The target is the addiction module toxin RelE from Lentilactobacillus.

Target sequence: MDSQYQLVYFKEARDEYNQLDGSQLKIVNKGLNRIKAYGMTAGKQLSGNLKDCREIKHRKLGLRIIFRQDKRSIQIIQIISIGRRADKKVFKQAQTRIKKHHH

Starting minibinder sequence: NEVVYPIYQVSSRREVRRALRSTRRLARILRRLNGGRPVRVEVAFVRSSSGEVLLNATLEVLR

A model of the two together, with the target as the first chain:
């Protein structure tokens, strides 16, 4: 019974993960663990240019995790952006990265 | 070339072994998805800004 999903990070999302402070890291790890366990159902569907993506919200810190299903493997979920919602930055970065990375 | 970046927070030898197994499994998946092309695997241990030890892997599908 293999219920785990494997997370891969966009390079920029890896950088963001590495820069999280202790309180941010704790909260983001809870969200990432939910994605590992439940896959795409861990998050809320987005719309528009991000319609293939979902988000996990961490309202207290204003953090978001933007992620999508790998198109070739149900086992792989791509972490696209980790950051604050302020000025829609995390969503704009996700859109830009998706255009650049093609996968 | 396609490149993917798994990250694992590790705090014990057991967790390192688990992360390496997961990385090797991902390499097999990528090879299968790419017609059997070899996958280069590099791993590095780094500390995050909060001081946690991370195993950062880089998997590159070769031409």
């Amino acid at each position: 019974m293999d219920s785990q999903y494997q997370l891969v990070y966009f390079k920029e999302a890896r950088d963001e993960y590495n820069q999280l402070d202790g309180s941010q890291l704790k909260i983001v790890n809870k969200g990432l663990n939910r994605i590992k366990a439940y896959g795409m159902t861990a998050g809320k569907q987005l719309s528009g240019n991000l319609k293939d993506c979902r988000e996990i919200k961490h309202r207290k810190l204003g953090l978001r995790i933007i992620f999508r299903q790998d198109k070739r493997s149900i086992q792989i979920i791509q972490i696209i952006s980790i950051g604050r919602r302020a000025d829609k930055k995390v969503f704009k970065q996700a859109q830009t990265r998706i255009k650049k990375h093609h996968h | 070339n396609e490149v993917v970046y798994p990250i694992y927070q590790v705090s014990s030898r057991r967790e390192v072994r688990r992360a390496l197994r997961s990385t090797r499994r991902l390499a097999r998946i990528l090879r299968r998805l790419n017609g059997g092309r070899p996958v280069r695997v590099e791993v590095a241990f780094v500390r995050s800004s909060s001081g946690e030890v991370l195993l950062n892997a880089t998997l590159e599908v070769l031409r």

All structures and outcomes here are computed rather than measured, so any statement about binding is a prediction.

## Mutant 1

Problem: With the starting binder as the baseline, what does Glu2Ser+Thr58Gln do?

Solution: The calculation disfavors it. Glu2, in the binder's opening loop, forms a salt bridge with target Arg72 and rests against His103, while serine only grazes His103. On the fourth strand, Thr58 hydrogen-bonds to target Arg14, which glutamine merely brushes. Losing these polar links to the target's arginines is a likely cost.

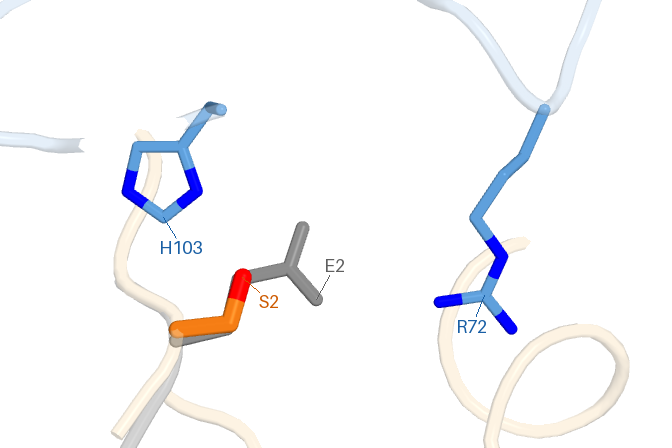
Glu2Ser near target Arg72 and His103, with the old side chain gray, the new one orange and target residues blue. Throughout, dashed lines are the polar contacts of just the one model drawn; the text follows the consensus of the predictions, so the two can differ.

## Mutant 2

Problem: How does Leu33Thr+Ser48Asp fare, in the binder's helix and third strand?

Solution: The calculation is indifferent, so the baseline stays. Threonine lies against target Arg72 as leucine does, and position 48 trades target Asn18 for Leu25. Binder Ser49 loses its backbone pairing with target Asn18, while binder Tyr8 gains a hydrogen bond to target Gln6. The gains and losses may cancel.

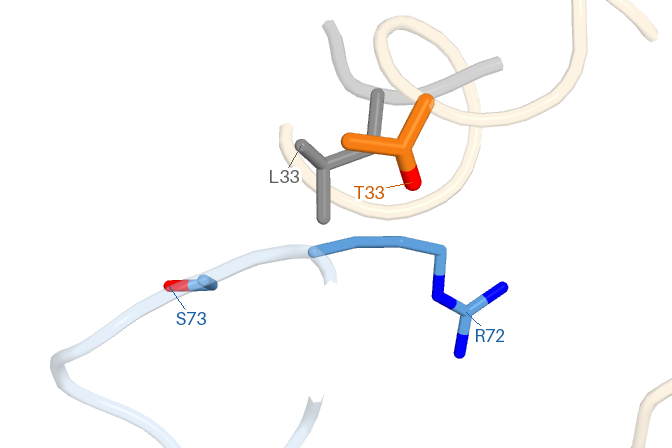
Leu33Thr beside target Arg72 and Ser73.

## Mutant 3

Problem: What happens when the binder's helix receives Leu26Ala+Ile29Phe?

Solution: The mutant is strongly disfavored. In the baseline, Leu26 sits against target Val8 and Ile76, and Ile29 skims Gln6, Ser73, Gln75 and Ile76. The mutant cannot be placed reliably, so its contacts are unknown. Alanine may leave the nonpolar patch uncovered, or phenylalanine may crowd it.

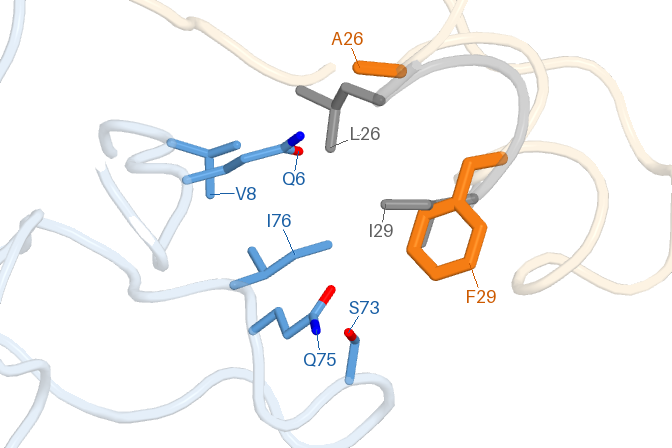
Leu26Ala+Ile29Phe with target Gln6, Val8, Ser73, Gln75 and Ile76.

## Mutant 4

Problem: What comes of Tyr8Phe+Asn56Glu, on the second and fourth strands?

Solution: The calculation disfavors this pair heavily. Asn56 lies against target Arg14, but glutamate finds no lasting partner despite its complementary charge. Tyr8 has no consistent contact here, and phenylalanine only grazes target Gln6. The binder also shifts, parting its Leu26 from target Ile76 and undoing the backbone pairing of its Ser49 with target Asn18. That movement may matter more than either local change.

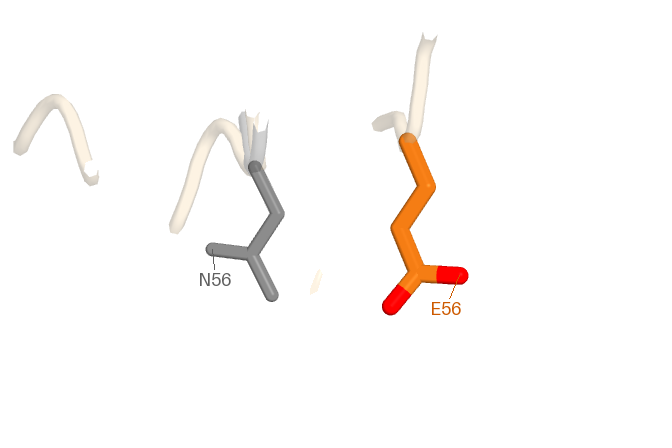
Asn56Glu, with the old binder laid onto the new pose and no target residue near enough to draw.

## Mutant 5

Problem: How does the baseline respond to Tyr5Leu+Leu33Lys, in the first strand and the helix?

Solution: This mutant is disfavored by a wide margin. Tyr5 pairs its backbone with target Tyr9 and nestles among Tyr9, Lys11 and Arg14. Leucine keeps the pairing but loses the side-chain contact with Tyr9. Lys33 stays against target Arg72 and adds a hydrogen bond to its backbone, yet brings like charges together. Either the missing ring or repulsion could be responsible.

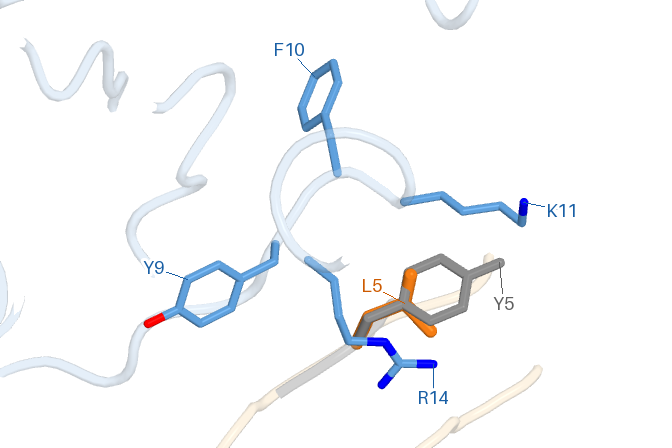
Tyr5Leu among target Tyr9, Phe10, Lys11 and Arg14.

## Mutant 6

Problem: What follows from Glu2Ala+Glu52Arg, which replaces acids in the opening loop and fourth strand?

Solution: It is strongly disfavored by the calculation. Alanine gives up both the salt bridge to target Arg72 and the contact with His103. Glu52 rests on target Leu25, which arginine hardly reaches. The binder also becomes more positive, which may suit this lysine- and arginine-rich target poorly.

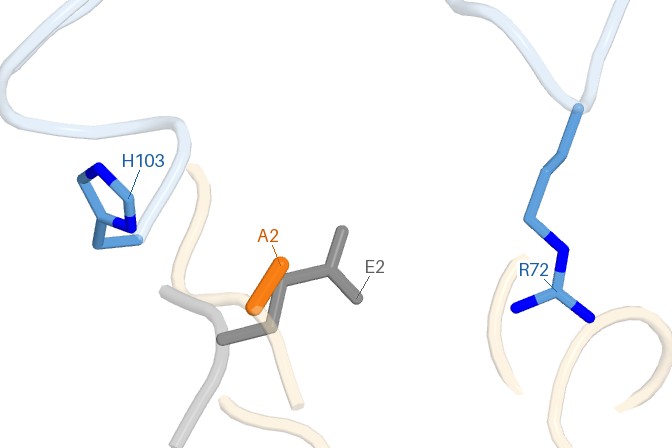
Glu2Ala near target Arg72 and His103.

## Mutant 7

Problem: Where does Ser22Asn+Leu30Arg leave a binder whose helix carries both mutations?

Solution: The result is heavily disfavored. Ser22 hydrogen-bonds to target Gln6, which asparagine only brushes. Leu30 skims target Arg72, whereas arginine forms a salt bridge with Asp70 and leans on Ile76. Elsewhere, binder Val4 leaves target Val8, and binder Gln9 swaps target Asn29 for Tyr17 and Lys36. The new salt bridge may come at the price of disturbing the strands' fit.

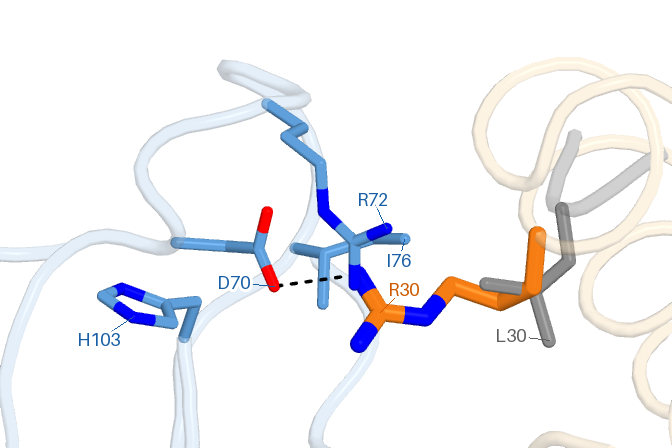
Leu30Arg with target Asp70, Arg72, Ile76 and His103.

## Mutant 8

Problem: What is the effect of Leu26Met+Glu52Trp, in the helix and fourth strand?

Solution: The calculation disfavors the combination. Methionine keeps leucine's contacts with target Val8 and Ile76 and adds Gln6, while tryptophan lies on target Leu25 as glutamate does. Binder Ser22 loses its backbone hydrogen bond to target Gln6. With so much preserved, the contacts offer no clear explanation.

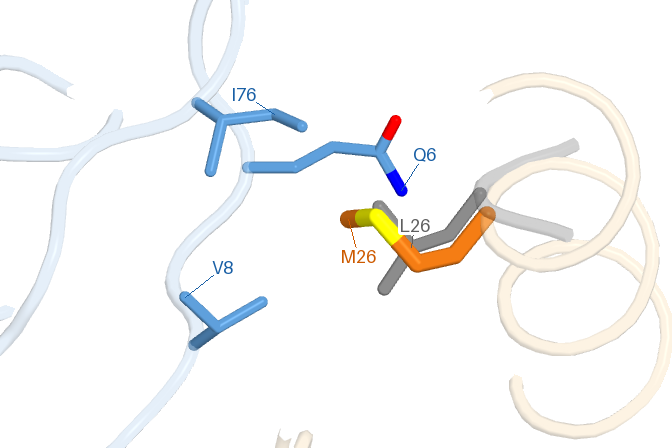
Leu26Met against target Gln6, Val8 and Ile76.

## Mutant 9

Problem: How does Ile29Leu+Ser49Arg compare, changing the helix and the loop between the last two strands?

Solution: It is favored by the calculation and becomes the baseline. Where Ile29 only skims the surface, leucine settles against target Ile76. Arg49 keeps serine's backbone pairing with target Asn18, hydrogen-bonds to the backbone of Gln19 instead of Asn18, and extends its reach beyond Gln19 to Leu20 and Asp21. Binder Ser22 loses its backbone bond to target Gln6. A snugger nonpolar fit and a long, positive side chain near an aspartate could both help.

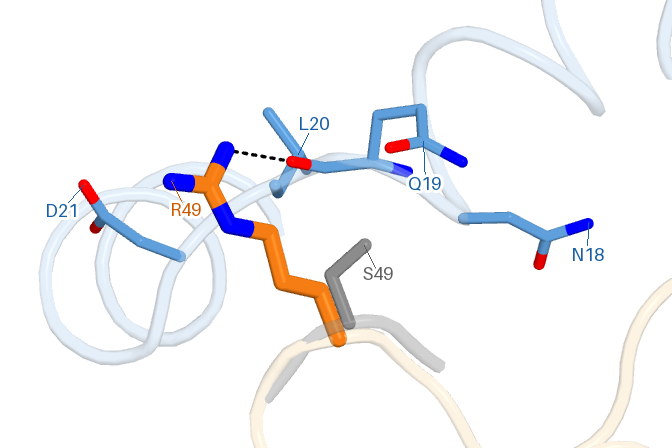
Ser49Arg along target Asn18, Gln19, Leu20 and Asp21.

## Mutant 10

Problem: What if Gln9Glu+Arg49Ser puts an acid on the second strand and returns serine to the loop?

Solution: This pair is disfavored. Glutamate still touches target Asn29 but lacks glutamine's hydrogen bond to it. Ser49 holds none of arginine's contacts from target Asn18 through Asp21, and binder Glu52 and Leu54 leave target Leu25 and Tyr17, respectively. This end of the interface seems to loosen, though the reversion cannot be blamed alone.

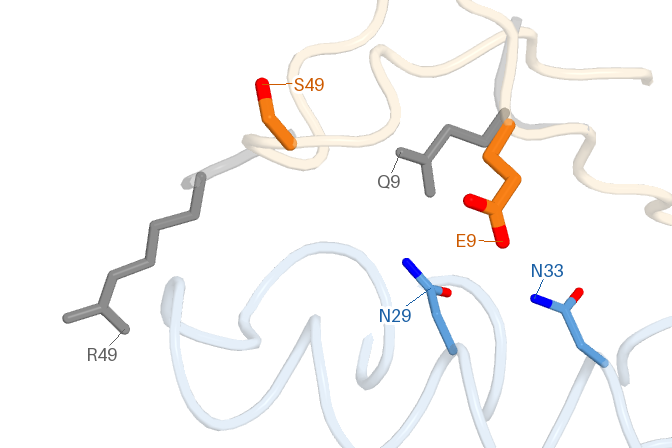
Gln9Glu+Arg49Ser with target Asn29 and Asn33, the old binder laid onto the new pose.

## Mutant 11

Problem: How is Tyr5Trp+Leu26Gln received, in the first strand and the helix?

Solution: The calculation strongly disfavors it. Tryptophan retains the backbone pairing and the contacts with target Phe10, Lys11 and Arg14, but no longer lies against Tyr9. Gln26 gains a hydrogen bond to target Gln6 while giving up leucine's contact with Ile76. A polar bond may be poor compensation for that nonpolar packing, and the larger ring may fit less well.

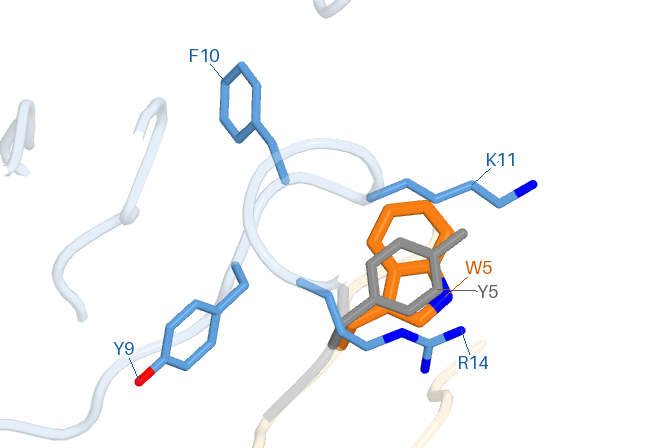
Tyr5Trp among target Tyr9, Phe10, Lys11 and Arg14.

## Mutant 12

Problem: What do the rings of Tyr5His+Arg49Trp do in the first strand and the later loop?

Solution: Together they are sharply disfavored. Histidine keeps tyrosine's contacts with target Tyr9, Lys11 and Arg14 and adds a hydrogen bond to Arg14, but loses Phe10. Trp49 still pairs with target Asn18 and touches Gln19, yet lacks arginine's hydrogen bond to Gln19 and its reach to Leu20 and Asp21. Reduced coverage at both sites is a plausible cause.

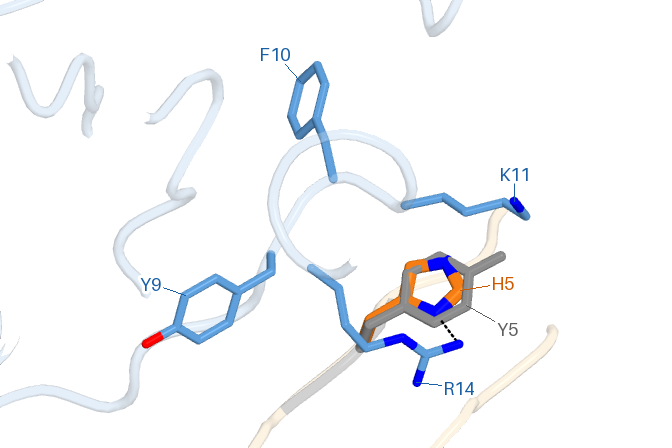
Tyr5His with target Tyr9, Phe10, Lys11 and Arg14.

## Mutant 13

Problem: What results from Ile7Tyr+Leu30Gln, in the second strand and the helix?

Solution: The mutant is disfavored to a large degree. Ile7 fits among target Tyr9, Arg14 and Tyr17. Tyrosine keeps both aromatic neighbors and hydrogen-bonds to Tyr9, but loses Arg14. Gln30, like leucine, makes only glancing contact around target Arg72, and binder Ser22 loses its hydrogen bond to target Gln6. The site at position 7 may suit a compact nonpolar side chain better.

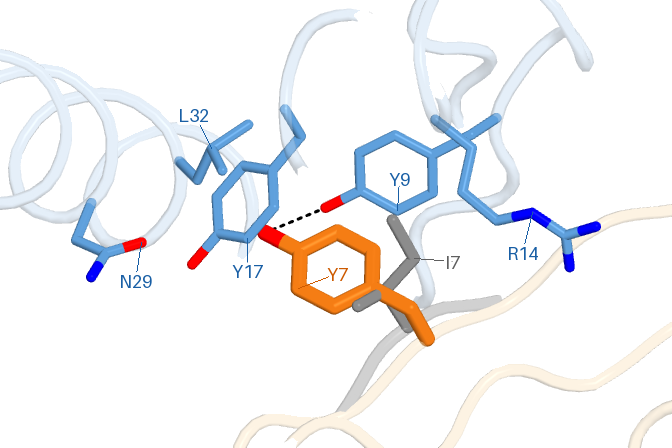
Ile7Tyr with target Tyr9, Arg14, Tyr17, Asn29 and Leu32.

## Mutant 14

Problem: How does the binder fare with Glu2Tyr+Arg49His, in two separate loops?

Solution: The calculation disfavors it severely. In the baseline, Glu2 bridges to target Arg72, despite the like charge of nearby Asp70, and Arg49 runs along target Asn18 through Asp21. No trustworthy arrangement emerges for the mutant. Replacing both charged side chains with largely neutral rings may remove useful anchors.

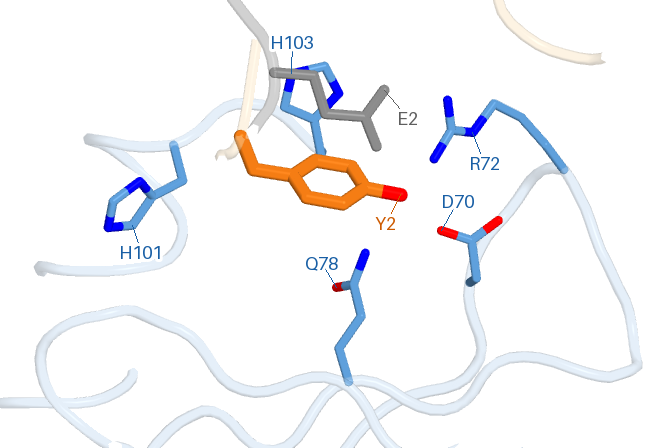
Glu2Tyr laid onto the earlier design's pose, near target Asp70, Arg72, Gln78, His101 and His103.

## Mutant 15

Problem: What does Ser22Arg+Ser48Thr bring to the helix and third strand?

Solution: The calculation favors this mutant, making it the baseline. Ser48 only grazes target Asn18 and Leu25, whereas threonine rests against Leu25, plausibly helped by its extra methyl group. Arg22 gives up serine's hydrogen bond to target Gln6 and just brushes Ser3 and Gln6, while binder Arg49 loses target Leu20. The Leu25 contact may contribute, but these changes explain the gain only partly.

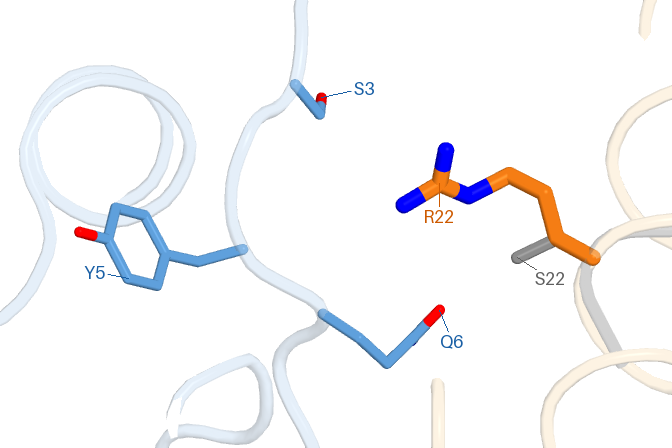
Ser22Arg near target Ser3, Tyr5 and Gln6.

## Mutant 16

Problem: What happens with Leu33Ala+Ser50Ala, in the helix and the later loop?

Solution: The pair is disfavored. Ala33 still meets target Arg72, though with a smaller side chain. Ser50 skims target Gly22 and Leu25, while alanine lies against Asp21. Binder Thr48 moves from target Leu25 to Asn18, and binder Arg49 loses target Asp21 while regaining backbone pairing with Asn18. This rearrangement may undo useful contacts.

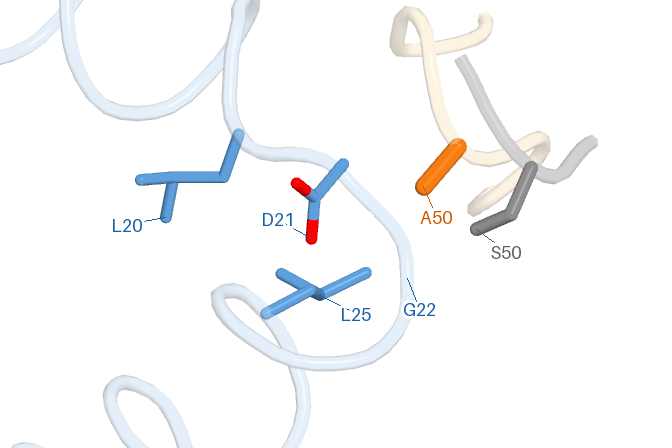
Ser50Ala with target Leu20, Asp21, Gly22 and Leu25.

## Mutant 17

Problem: How does Gln9Leu+Ala44Ser compare, on the second and third strands?

Solution: It is neither favored nor disfavored, and the baseline stays. Leucine loses glutamine's hydrogen bond to target Asn29 and only grazes that residue. Position 44 has no lasting target contact as either alanine or serine. The bond to Asn29 therefore appears dispensable here.

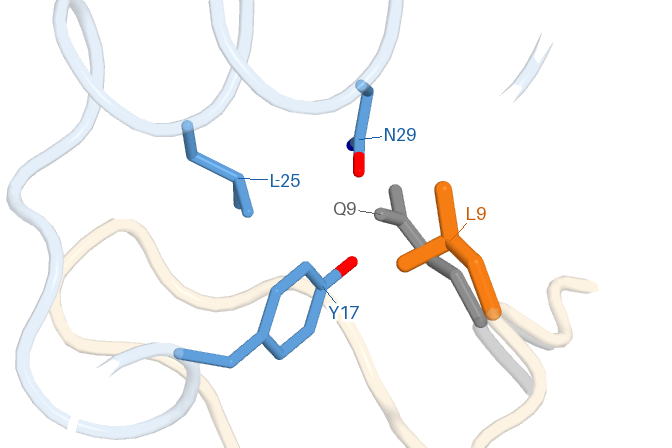
Gln9Leu near target Tyr17, Leu25 and Asn29.

## What the target wants

The best design is mutant 15, which carries Ser22Arg+Ile29Leu+Ser48Thr+Ser49Arg. The calculation strongly favors it over the starting binder and models its interface with confidence.

Final sequence: NEVVYPIYQVSSRREVRRALRRTRRLARLLRRLNGGRPVRVEVAFVRTRSGEVLLNATLEVLR

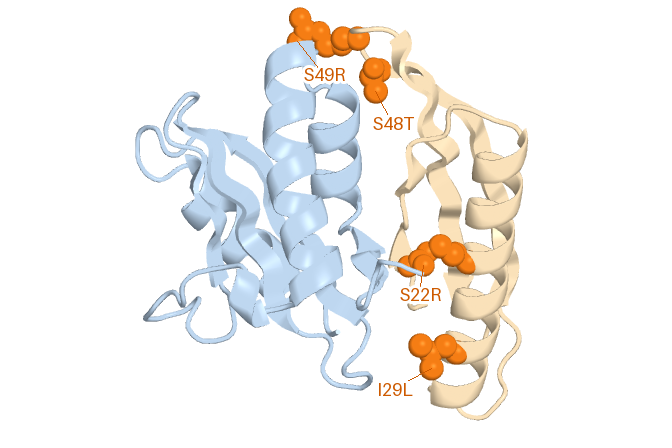
The final complex, with the target pale blue, the binder pale orange and side chains that differ from the start as orange spheres.

Because every mutation came with a partner, preferences at single positions are inferences. The predictions favor a binder strand that pairs with target Tyr9, carrying tyrosine at position 5, followed by compact, nonpolar Ile7 among target Tyr9, Arg14 and Tyr17. On the helix, they favor leucines at 26 and 29 to cover target Ile76.

Around these, the favored design has acidic Glu2 for target Arg72, hydrogen-bonding Thr58 for target Arg14, and long, positive Arg49 along target Gln19 and Asp21. Binder Thr48 and Glu52 meet target Leu25, and binder Leu54 covers target Tyr17. Arg22 is retained, though its role is unclear.

The predictions argue against removing the acid at 2, replacing Tyr5 or Leu26, enlarging Ile7, making Leu30 polar, or exchanging Arg49 for serine or a ring. An added hydrogen bond or salt bridge is no guarantee of better predicted binding: the favored mutants instead bring side chains into closer contact with target Ile76, Leu25 and the Gln19 to Asp21 stretch.